# Substitutions in a minibinder against a DUF6508 protein

The target is the DUF6508 domain-containing protein from Phascolarctobacterium succinatutens.

Target sequence: TFVSYSIAVNNLADDIYKFAKESNEIVPSKYAEILQANGIEWGYDSMMKADASELDAQCILALLIASLRAERFCDGVLLGFIKNGAVTRWLKRLQELDEA

Starting binder: SESFWERLEERVEELAEEYGHEEVEPDDPDERLVQRVFMYRFMGGGTLESYGLSPEVLERIRDIAQRFLREAPEGSIRHEALRYVLRAVAEAQ

The predicted pose of the binder on its target:
Amino acid sequence: TFVSYSIAVNNLADDIYKFAKESNEIVPSKYAEILQANGIEWGYDSMMKADASELDAQCILALLIASLRAERFCDGVLLGFIKNGAVTRWLKRLQELDEA
Amino acid sequence: SESFWERLEERVEELAEEYGHEEVEPDDPDERLVQRVFMYRFMGGGTLESYGLSPEVLERIRDIAQRFLREAPEGSIRHEALRYVLRAVAEAQ
């Protein structure tokens, strides 16, 4: 069934925020501080270059939340992270950590 | 669970197919400018200085973003994005 971009973004965001709340890994508003503590700037190049295999669940959720928040201000940011493979890497890492 | 991660993978695949994606631009020219500045700084990998904006243009961007910021609720995504734009302008000055 066809799903518009904005609806699909909302569906993904709902799942991510629910996971963050249930896992209690992160206060969503603190994503910027967490990224900074890990040497990651809120920005496309820095975020996509971060080595997800080295990051804990808190930081991965911060990356996901940071990308979702940028998308809400500026259309297409999240799609960029999806097409460059970053979101897939972040989600796979988060799954590994959840299942460990 | 497995079904949760499978659902997330499916949602990412749906987005990658770009079904129904349409660019949305605000009608307000000042809003368009601020959003464009956000995009330049966020996506460009460097400071706004690399785009060669004149001091007059930078001051205009700052004034617009400050005006919008006064109306944006503290803690909101809009507030965060406007503060980001203001920091980007300050970097370039």

All structures and effects on binding described here are computed predictions, not laboratory measurements.

## R to Q at position 11, A to G at position 81

The thing to know about this pair is that it strengthens the predicted interaction. In binder helix 1, glutamine gives up arginine's salt bridge to target D15 but still rests against target L12. In helix 4, glycine nearly loses touch with target F73. Binder V12, E18 and Y19 gain contacts, perhaps because the binder settles differently. Neither substitution can be credited alone, and the mutant becomes the baseline.

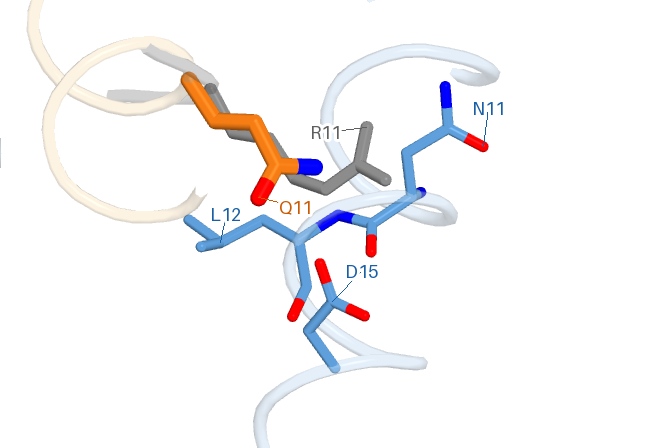
R to Q at position 11 beside target N11, L12 and D15, with the old side chain gray, the new one orange and target residues blue. Each close-up shows one of several predicted models, with close polar atoms joined by dashes; some don't hold up in repeat predictions, and the text doesn't count them.

## R to I at position 7, F to R at position 38

Here the two substitutions sharply lower predicted binding. Binder position 7 loses its salt bridge to target D15. In helix 2, F38 nestles among target W42, A70, F73 and C74, whereas arginine keeps only F73. A charge probably suits this nonpolar patch poorly, though either loss could matter. The baseline stays.

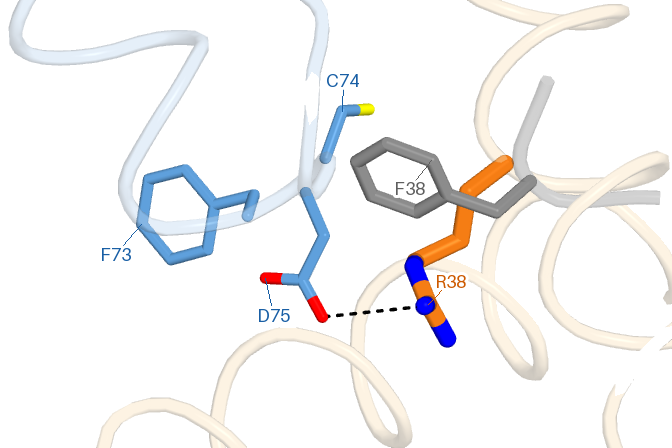
F to R at position 38 near target F73, C74 and D75, with the old binder overlaid on the new pose.

## L to Y at position 8

When this substitution is modeled, the complex is destabilized, so leucine stays. From helix 1, it touches target D15 and L91. Tyrosine hydrogen-bonds to target D15 and the N11 backbone, but leaves L91, and the binder shifts. The new bonds apparently cannot pay for accommodating a larger ring.

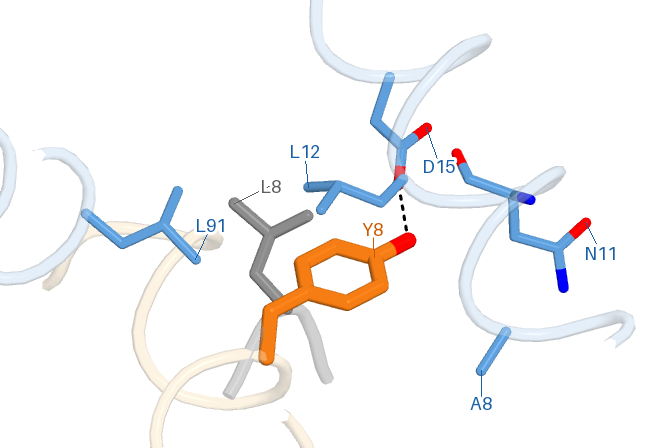
L to Y at position 8 among target N11, L12, D15 and L91.

## R to G at position 41

The thing to know about this substitution is that it leaves the predicted interaction about the same. Binder helix 2 loses its salt bridge to target E41, and glycine offers no lasting contact in return. The bridge therefore looks dispensable, although the baseline keeps arginine.

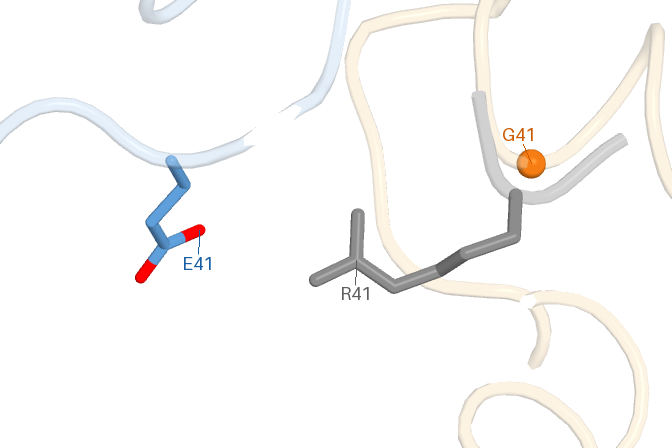
R to G at binder position 41, opposite target E41.

## W to N at position 5, Q to T at position 11

Here the pair greatly lowers predicted binding and is dropped. Binder W5 spreads across target F19, L94, Q95 and D98, hydrogen-bonding to the last, while asparagine reaches only Q95. Threonine loses glutamine's contact with target L12, and the binder moves. Losing the broad indole ring is a plausible cause, but this mutant does not isolate it.

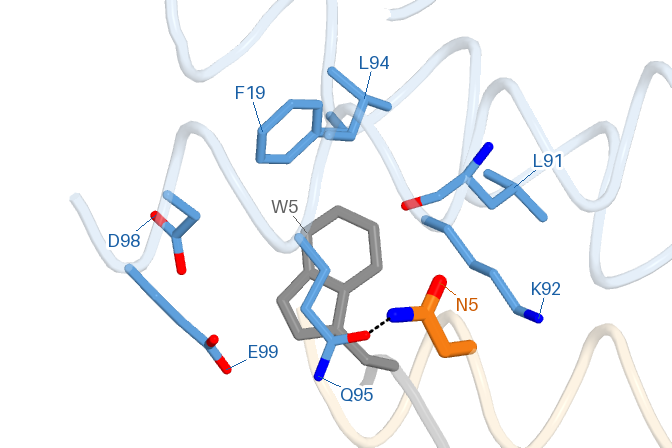
W to N at position 5 near target F19, L94, Q95 and D98.

## V to R at position 24, R to A at position 41

When these substitutions are modeled, the complex is essentially unaffected. Valine in the binder's loop only grazes target D75, while the longer arginine lies against both D75 and Y5. Alanine removes the bridge to target E41, again at no evident cost. Neither is carried forward.

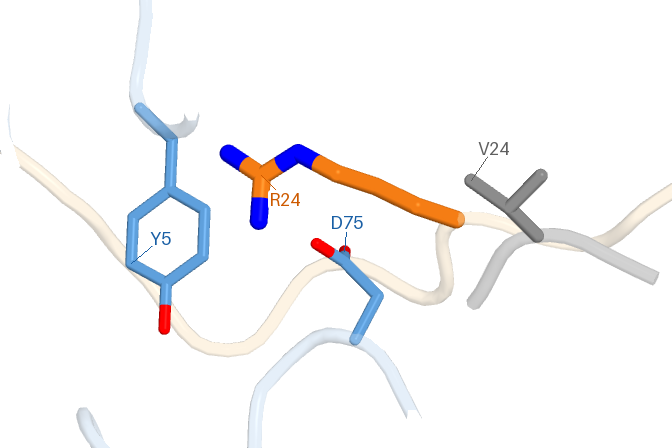
V to R at position 24 beside target Y5 and D75.

## G to E at position 45, G to M at position 81

The thing to know about this mutant is that it weakens the predicted interaction. Methionine builds up contact with target F73, but the loop glutamate brings a negative charge close to target D45. Repulsion, added bulk or lost glycine flexibility could be responsible. Both glycines stay.

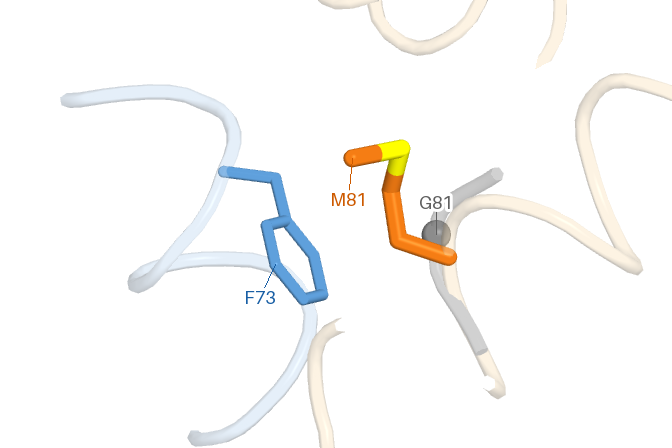
G to M at position 81 beside target F73.

## R to E at position 41

Here the charge reversal lowers predicted binding and is not kept. Glutamate loses the bridge to target E41, but so do glycine and alanine, which are tolerated. The likelier explanation is repulsion between the two acidic side chains, which needs no direct contact.

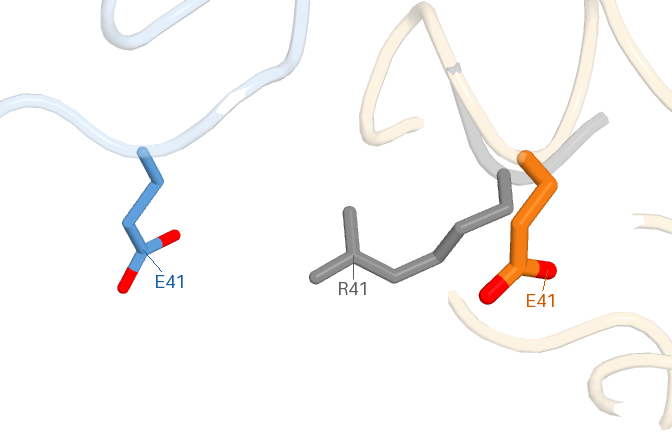
R to E at binder position 41, opposite target E41.

## H to D at position 21, I to T at position 77, E to D at position 80, Y to F at position 84

When these four substitutions are modeled, the complex is stabilized, giving a new baseline. In binder helix 4, T77 keeps target R69 and R72 and adds F73. The shorter D80 preserves the hydrogen bond to target Y31 and the salt bridge to R69 while also meeting W42. Binder F84 still leans on W42, without the hydroxyl that bonds to its backbone. Loop position 21 lets go of target G76. Smaller side chains may seat helix 4 more snugly, but their separate contributions are unknown.

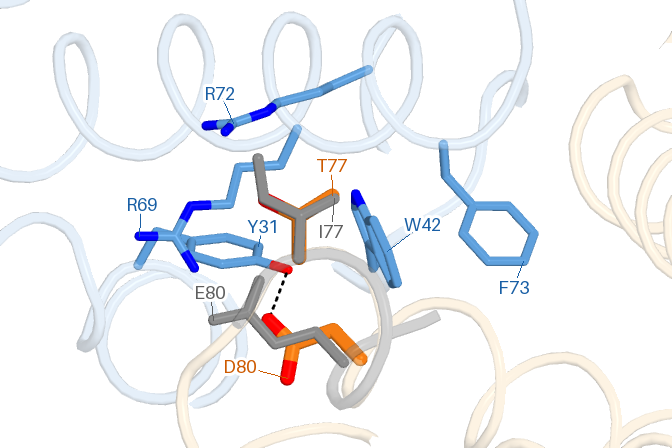
E to D at position 80 and I to T at position 77, with target Y31, W42, R69, R72 and F73.

## V to Y at position 24, G to W at position 75, D to M at position 80, F to W at position 84

The thing to know about this set is that it severely weakens the predicted interaction. Binder Y24 gains contact with target D75, and M80 and W84 both still touch target W42. However, methionine cannot reproduce aspartate's bonds to target Y31 and R69, and loop position 75 loses its backbone hydrogen bond to R69. Dismantling this polar network probably contributes. The baseline stands.

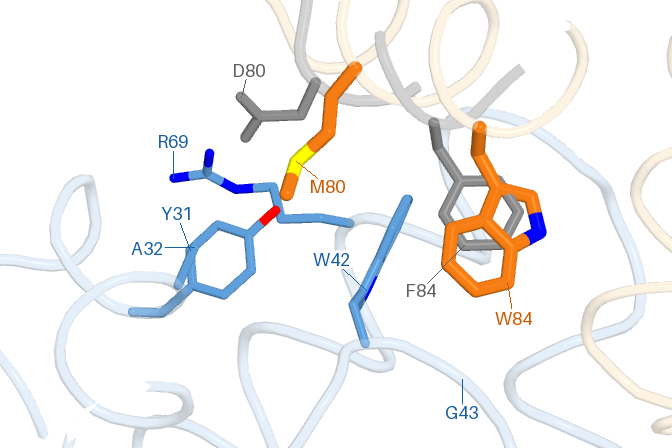
D to M at position 80 and F to W at position 84 near target Y31, W42 and R69.

## V to K at position 24, F to L at position 42

Here the pair lowers predicted binding and is discarded. Lysine, like valine, merely brushes target D75. In binder helix 2, F42 fits among target W42, G43, Y44, A70, V77 and F81. Leucine retains the backbone hydrogen bond with Y44 but otherwise meets only V77, suggesting that it underfills the pocket.

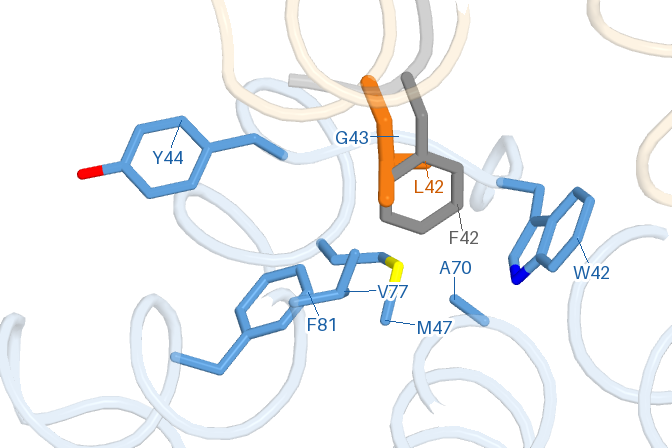
F to L at position 42 among target W42, Y44, A70, V77 and F81.

## L to F at position 8

When this substitution is modeled, the complex is strongly destabilized. Phenylalanine adds target L12 and I16 to leucine's partners, but binder F4 and V12 lose contacts, and W5 loses its hydrogen bond to target D98. As with tyrosine, a ring here seems to disturb the rest of helix 1. Leucine stays.

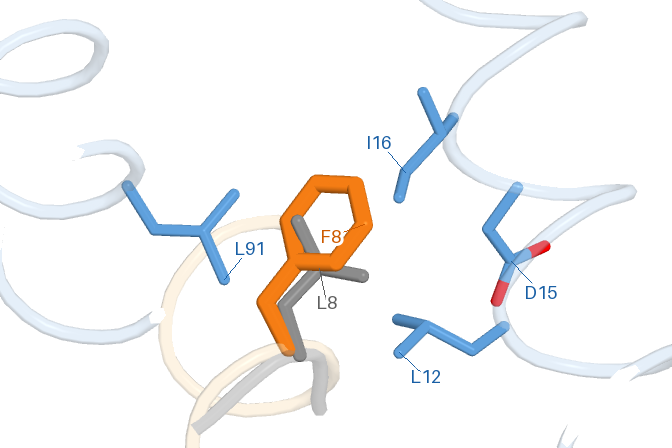
L to F at position 8 among target L12, D15, I16 and L91.

## F to V at position 4, A to E at position 16

The thing to know about this helix 1 pair is that it barely alters the predicted interaction. Valine loses phenylalanine's contacts with target D15 and F19. Glutamate reaches target I82 and keeps the backbone hydrogen bond to K83. Either both effects are small or they cancel, and the baseline is unchanged.

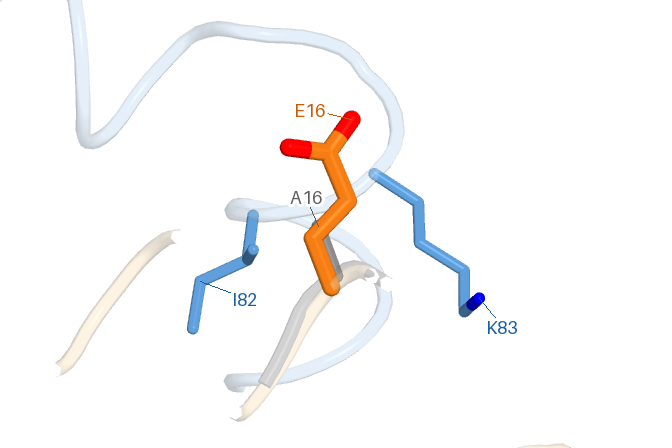
A to E at position 16 beside target I82 and K83.

## E to L at position 9

Here the substitution keeps predicted binding steady and is not adopted. Glutamate has no lasting partner, whereas leucine reaches from helix 1 to target L91 and K92. Extra nonpolar contact at this spot apparently adds little.

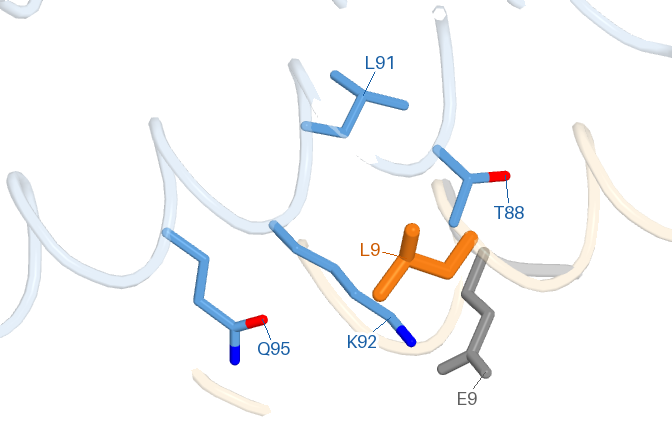
E to L at position 9 near target T88, L91, K92 and Q95.

## G to E at position 20

When this substitution is modeled, the complex is stabilized, and the mutant becomes the baseline. Both residues only skim target L79, so their own contacts do not explain the gain. Nearby binder Y19 and E22 now settle against L79, perhaps because replacing glycine reshapes or stiffens the loop.

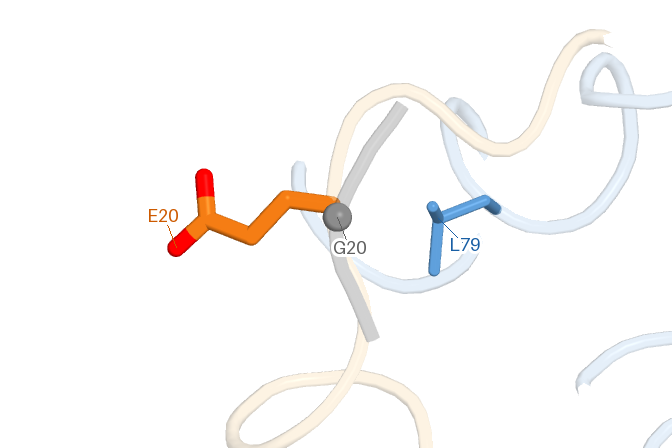
G to E at position 20 beside target L79.

## E to S at position 18

The thing to know about this substitution is that it leaves the predicted interaction much as it is. At the end of helix 1, serine trades glutamate's contact with target F2 for one with Y5. Binder L15 gains contacts while A16 and Y19 lose hydrogen bonds, possibly an even exchange. Glutamate stays.

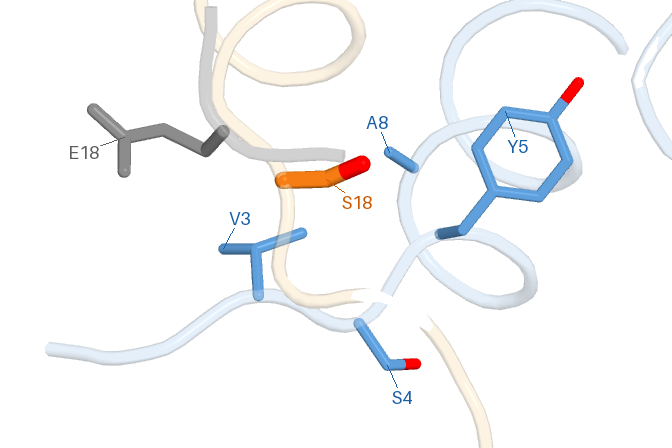
E to S at position 18 near target V3, S4, Y5 and A8, with the old binder overlaid on the new pose.

## What this target wants from a binder

The best design carries Q11, E20, D21, T77, D80, G81 and F84. It is predicted to bind far better than the start, with a confidently modeled interface.

Final binder: SESFWERLEEQVEELAEEYEDEEVEPDDPDERLVQRVFMYRFMGGGTLESYGLSPEVLERIRDIAQRFLREAPEGSTRHDGLRFVLRAVAEAQ

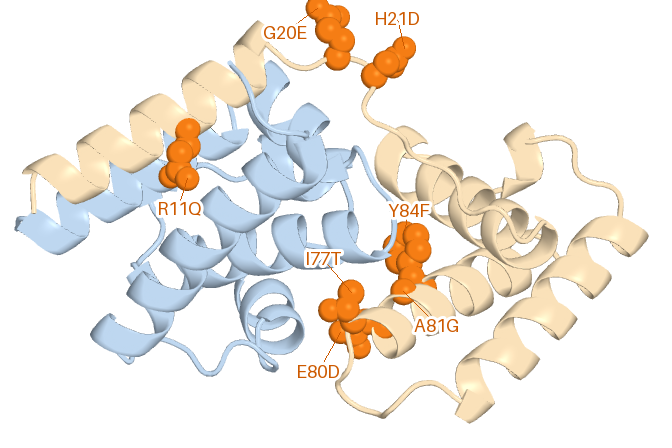
The final complex, with the target pale blue, the binder pale orange and side chains that differ from the start as orange spheres.

The predictions favor large aromatic side chains at binder positions 5, 38 and 42, although each is tested only alongside another substitution. W5 covers the patch around target F19 and L94, while F38 and F42 fill the region around target W42 and A70. Binder position 8 prefers leucine to either ring tried.

Around helix 4, they favor compact residues and an intact polar network, with binder D80 holding target Y31 and R69, and the binder's G75 backbone also engaging R69. At loop position 20, glutamate does better than glycine, probably indirectly.

The predictions argue against acidic side chains facing target E41 and, less certainly, D45, and against a charge at binder position 38. Added contacts alone do not ensure better predicted binding, so judge each side chain by its effect on its neighbors too.